# Replacements in a minibinder against a PIN domain-containing protein

The target is a PIN domain-containing protein from Pseudomonadota.

Target sequence: MRVLLDTHVLLWTLADDQKLSGKARQLINNAAEVYVSAATFWEMAIKVSIGKLSVDLEEIREYCVESGFIELPVSSEHAIAVKDLEPHHRDPFDRLIVATAMTEPMKLLTADPIVAKYTSLAILI

Starting binder sequence: QKLSDEEIEALLEQFHEFAEYMMEEAKKNPNLSKDNIIAAFLAFYDAFLEEFSAALGEAQYEEVEEELEAMVEEFIEDLKKQ

This is the structural model for those sequences.
Amino acid sequence: MRVLLDTHVLLWTLADDQKLSGKARQLINNAAEVYVSAATFWEMAIKVSIGKLSVDLEEIREYCVESGFIELPVSSEHAIAVKDLEPHHRDPFDRLIVATAMTEPMKLLTADPIVAKYTSLAILI
Amino acid sequence: QKLSDEEIEALLEQFHEFAEYMMEEAKKNPNLSKDNIIAAFLAFYDAFLEEFSAALGEAQYEEVEEELEAMVEEFIEDLKKQ
């Protein structure tokens, strides 16, 4: 099973955060491949720069490599698919990540029930 | 040229949506330094352009770069009006 992590799930996984359930940890550990979108790194970089997130982005990138997480580039196919999404969610990073999961396709681990409404590929953790 | 005109338009629209999101976040947090917001947006512009550089032909890259730079200038101008 190929799995895409949203930004919150990625951060919780790397921090070993207690918000990440045992079921979610098993899904990540048992996945054949775990992906992180380049859009997640864009989102984190912006939030760090404006003071909404306090992390070291280079450490996160290195930890992703060490954990075997695969960075997935944003493609034009991902971007085009965003326009077909229903307007449930206004966050452009979340919308792009959902579009990515749908076009690849792959499972999307998310804690956001609104994100889960977009596709049956979403696994609400 | 590797992308269609429609694909390029979708990329430019996506960048515009990110710019609008950042402007809305800036309005919600008026105590943030405008210089920091500008620096964050410029860093995002560089990362976005780099992400698609391999998929663009030389002429397409120049076209996208010019369009994105115009959006960056507009963003900075609008931010200073706050």

All structures and binding effects here come from computational predictions of the complex, not from measurements.

## N36D

N36D, in the binder's second helix, is predicted to bind worse than its parent, the starting design. A neutral amide becomes a negative carboxylate, but neither design is placed reliably on the target, so contacts cannot explain the result.

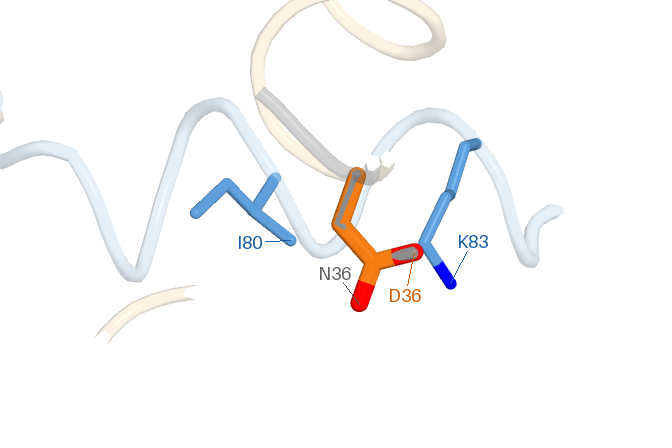
N36D near target Ile80 and Lys83, with the parent overlaid on the mutant's pose, the old side chain gray, the new one orange and target residues blue. These views use one predicted model apiece and draw its polar contacts as dashes; the text counts only contacts that most of the models share.

## A10Y

The predicted effect of A10Y is negative. It puts a bulky aromatic ring in place of a methyl group on the first helix. The binding mode remains uncertain, leaving the cause open.

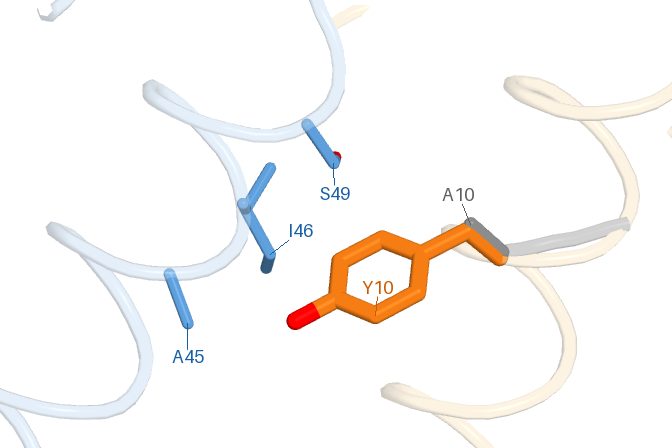
A10Y with target Ala45, Ile46 and Ser49, the parent superimposed on the mutant's pose.

## M22Q

M22Q, also in the first helix, is predicted to be damaging. Glutamine is about as long as methionine but polar, so lost hydrophobic character may matter, although there is no trustworthy interface to check this against.

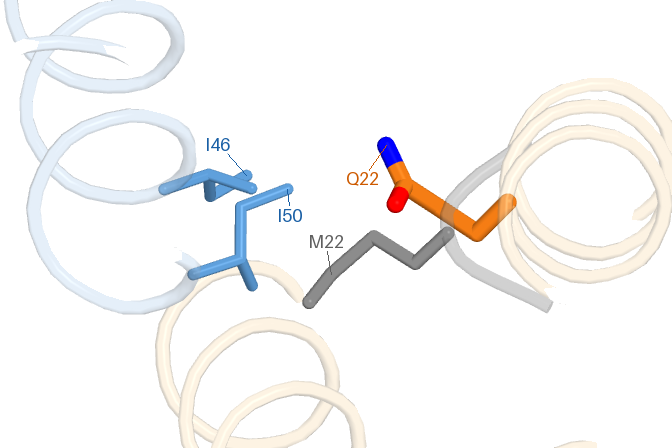
M22Q beside target Ile46 and Ile50.

## I37L

I37L is predicted to be tolerated, with no gain. This second-helix replacement only moves a branch within a hydrophobic side chain, and the binder's placement stays unresolved.

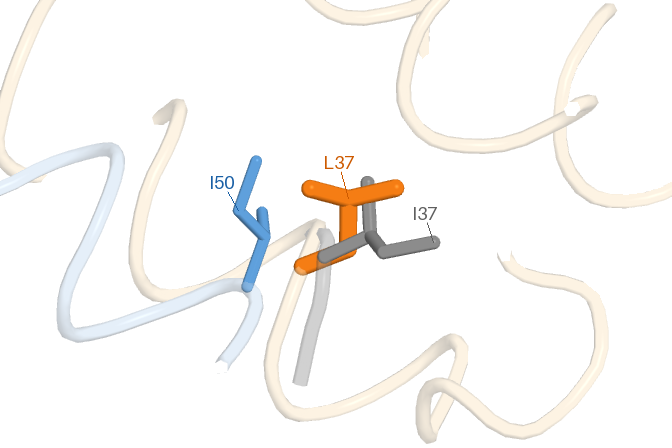
I37L with target Ile50.

## L32D

The L32D mutant is predicted to bind more weakly. It trades a hydrophobic residue for a charged one in the loop between the helices. Neither model offers dependable contacts to account for the decline.

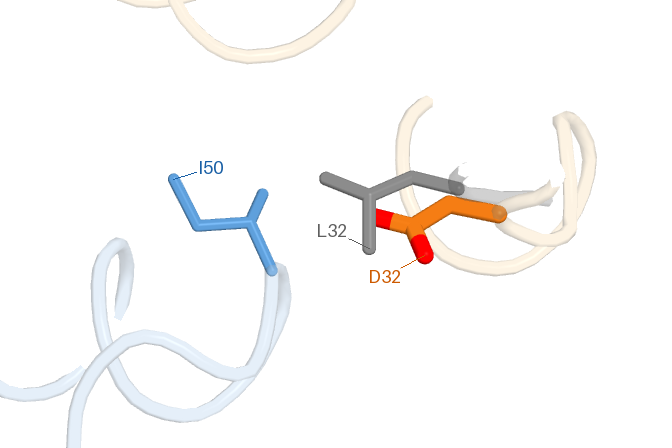
L32D near target Ile50.

## F52N

F52N is predicted to destabilize the complex. A small amide replaces a ring on the second helix, plausibly removing useful nonpolar surface, though the docking is still uncertain. The starting design remains the parent.

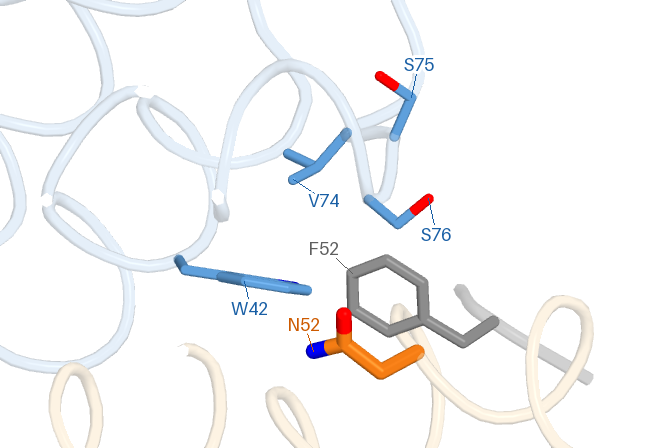
F52N with target Trp42, Val74, Ser75 and Ser76.

## E51T

E51T is predicted to stabilize the complex. The binder now adopts a well-defined position, with Thr51 of its second helix resting against target Trp42 and Val74. Burying glutamate's charge beside these hydrophobic residues would probably be costly, whereas threonine is compact, neutral and offers a methyl group. This mutant becomes the parent.

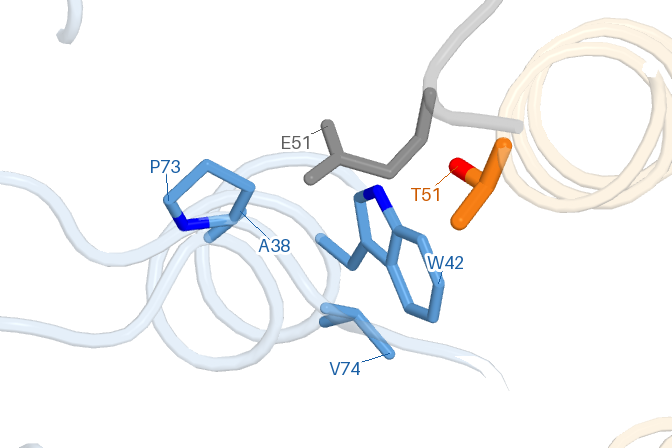
E51T among target Ala38, Trp42, Pro73 and Val74.

## L32V

Predicted binding is essentially unchanged by L32V. Valine, like leucine, touches target Ile50 from the binder's loop, suggesting that a smaller hydrophobic group suffices. Elsewhere, binder Glu25 gains contact with target Ile50, and binder Glu6 loses its salt bridge to target Lys83. The parent keeps Leu32.

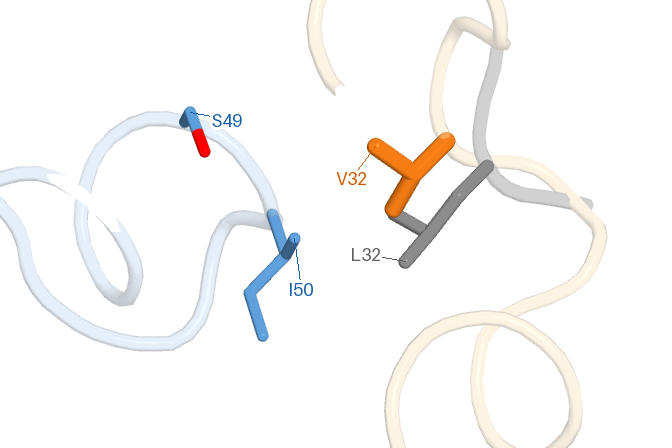
L32V beside target Ser49 and Ile50.

## F44V

With F44V, the binder is predicted to bind worse. In the parent, Phe44 on the second helix lies against target Trp42 and Ile46; the mutant no longer has a reliable placement at all. Valine is probably too short to cover this hydrophobic patch, and its branched shape also suits a helix less well.

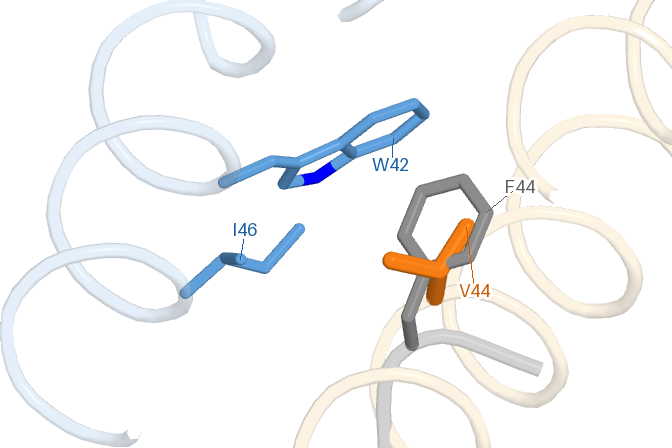
F44V with target Trp42 and Ile46.

## F18H

F18H has a negative predicted effect. Both rings reach from the first helix to target Pro92 and Phe93, but the smaller, more polar histidine is likely a poorer partner for these nonpolar residues. Binder Glu6 also loses its salt bridge to target Lys83, though L32V loses it without penalty.

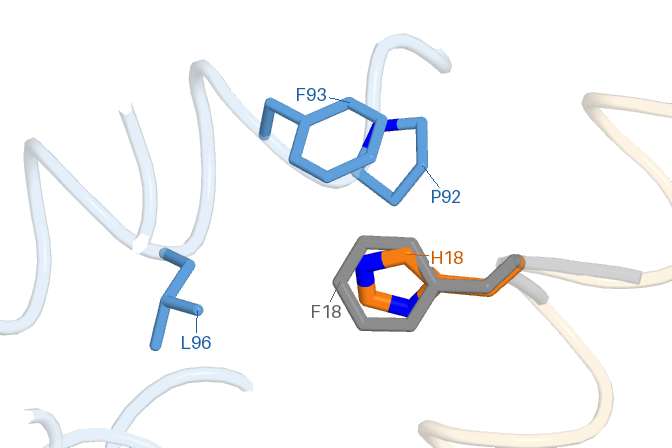
F18H near target Pro92, Phe93 and Leu96.

## K27L

K27L is predicted to be neutral. Neither lysine nor leucine at this first-helix position makes persistent contact with the target, which fits the outcome. The bridge from binder Glu6 to target Lys83 again disappears at no evident cost. The replacement is not kept.

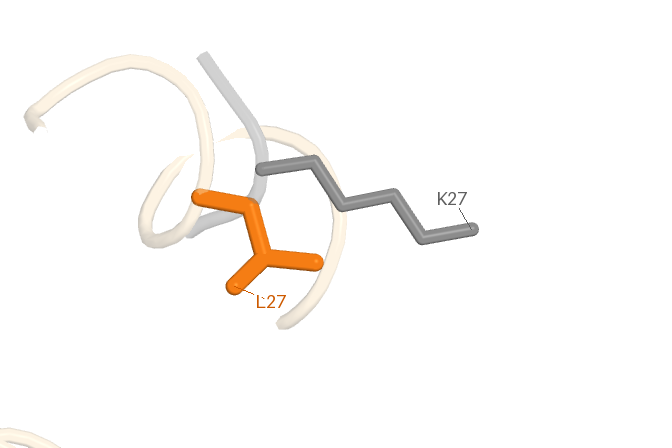
K27L, with no target residue close enough to be drawn.

## L3A

Weaker binding is predicted for L3A. Leu3, in the binder's N-terminal loop, touches target Ser76, and alanine does not maintain that contact.

The interface also shifts. Binder Glu25 and Ile37 meet target Ile50, and binder Ala47 meets target Trp42. Meanwhile, binder Phe44 parts from target Ile46, binder Thr51 from target Trp42, and binder Glu6 from target Lys83. Leu3 may therefore help seat the helices, although local and distant effects cannot be separated.

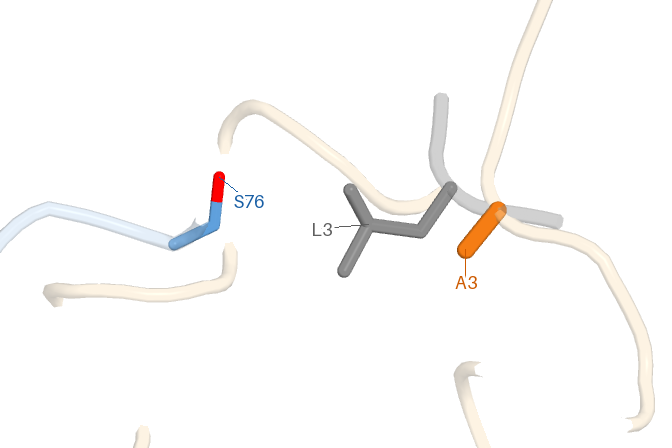
L3A with target Ser76.

## E17Q

E17Q is predicted to be tolerated. On the first helix, Glu17 only grazes target Pro92 and Arg95, and glutamine retains just the glancing contact with Pro92. The negative charge seems to contribute little despite the nearby arginine. The parent is unchanged.

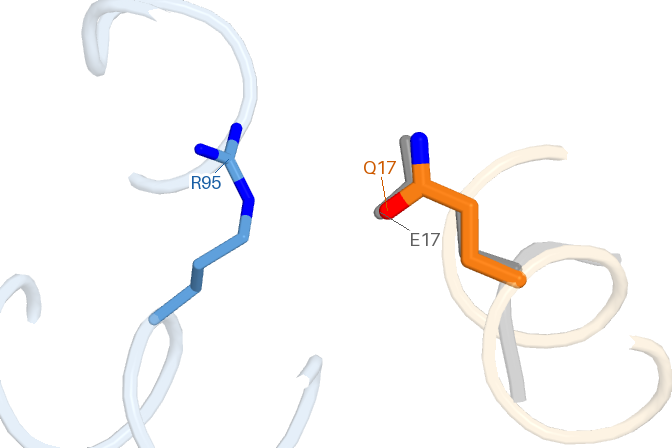
E17Q near target Arg95.

## K28E

The predicted effect of K28E is positive. Neither side chain at this first-helix position holds a lasting contact with the target, and the bridge from binder Glu6 to target Lys83 is lost, so direct contacts do not explain the gain. Reversing the charge might improve longer-range electrostatics, perhaps with target Lys52. The parent now carries E51T/K28E.

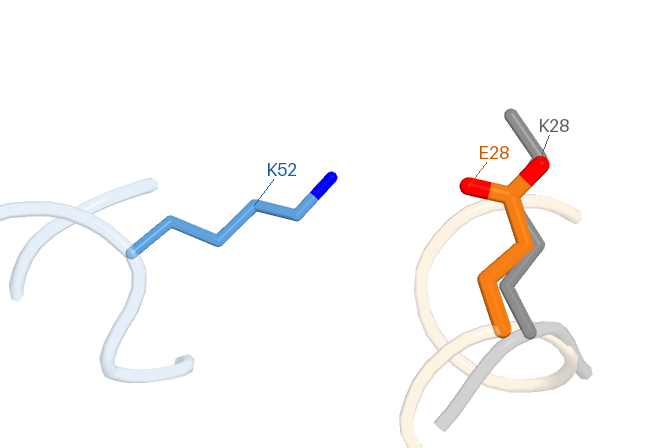
K28E with target Lys52.

## L32F

The L32F mutant is predicted to bind about as well as the parent. Where leucine touches target Ile50, the larger ring spreads over Ser49, Ile50 and Gly51. Binder Leu11 gains contact with target Ile80, binder Gln14 hydrogen-bonds to the backbone of target Ala79, and binder Glu25 meets target Lys52, while binder Thr51 loses target Trp42. Added contacts thus need not improve a prediction, and Leu32 stays.

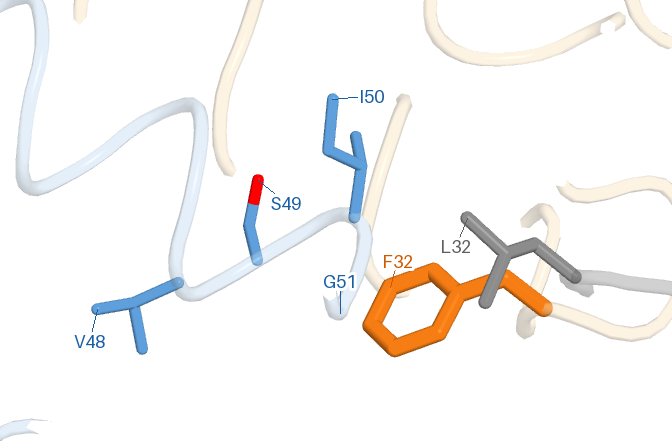
L32F alongside target Val48, Ser49, Ile50 and Gly51.

## T51M

T51M is predicted to destabilize the complex. Methionine on the second helix touches the same target residues as threonine, Trp42 and Val74, so no lost partner explains the result. Since both charged glutamate and nonpolar methionine fare worse than threonine, the site may prefer a short side chain. Thr51 is retained.

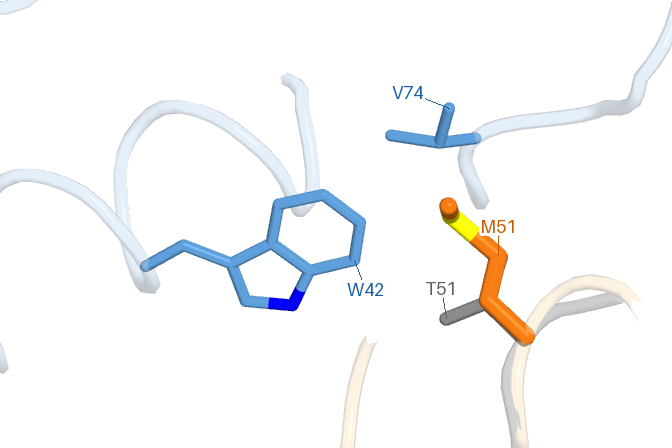
T51M beside target Trp42 and Val74.

## F48W

The F48W mutant is predicted to bind far more tightly. Both the old and new rings extend from the second helix to target Trp42, and binder Leu11 gains contact with target Ile80. The broader indole probably covers the target's tryptophan more fully. The Leu11 contact alone is an unlikely explanation, since it also appears in the neutral L32F mutant. F48W is carried forward.

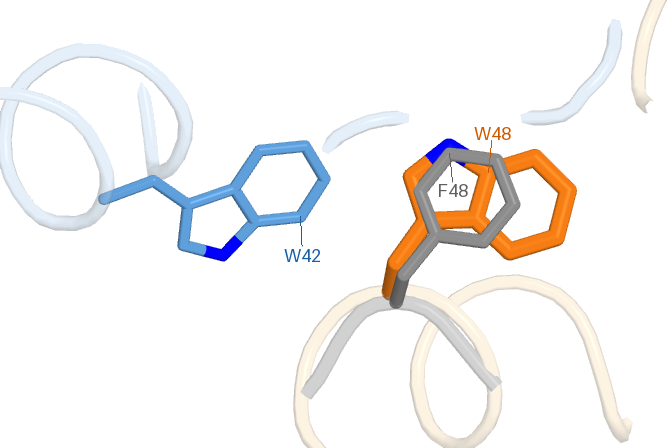
F48W with target Trp42.

## The design carrying K28E/F48W/E51T

The best design overall is K28E/F48W/E51T. It has a confidently modelled interface and is predicted to bind far better than the starting binder.

Final sequence: QKLSDEEIEALLEQFHEFAEYMMEEAKENPNLSKDNIIAAFLAFYDAWLETFSAALGEAQYEEVEEELEAMVEEFIEDLKKQ

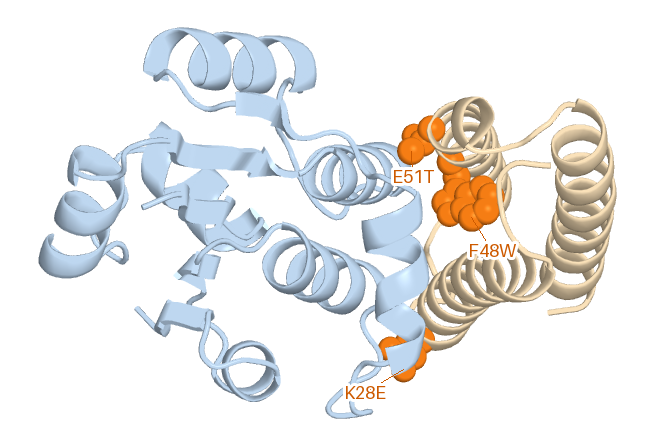
The whole final complex, with the target pale blue, the binder pale orange and the K28E/F48W/E51T side chains as orange spheres.

## What this target wants from a binder

The predictions favor hydrophobic coverage of target Trp42 and its surroundings by the binder's second helix. Tryptophan does much better than phenylalanine at position 48, and compact threonine is the best residue tried at 51, against target Trp42 and Val74. Flanking them, binder Phe44 covers target Trp42 and Ile46, while binder Phe52 lies on target Val74, Ser75, Ser76 and Ala79.

The first helix supplies another aromatic patch, with Phe18 and Tyr21 against target Pro92 and Phe93. Binder Met22 meets target Ile46, and binder Ala10 and Leu11 sit by target Ile80. Binder Glu25 forms a salt bridge with target Lys52, and glutamate is favored over lysine at nearby binder position 28. The roles of Leu11, Tyr21 and Glu25 rest on modelled contacts alone, as no mutant tests them. In the binder's loop, leucine, valine and phenylalanine at 32 all suit target Ile50.

The predictions disfavor smaller or more polar substitutes for binder Phe18, Phe44 and Phe52, long side chains at 51, and trimming Leu3 to alanine. They also argue against tyrosine at 10, glutamine at 22 and aspartate at 32 or 36, although these results, like that at 52, come from models with an uncertain binding mode.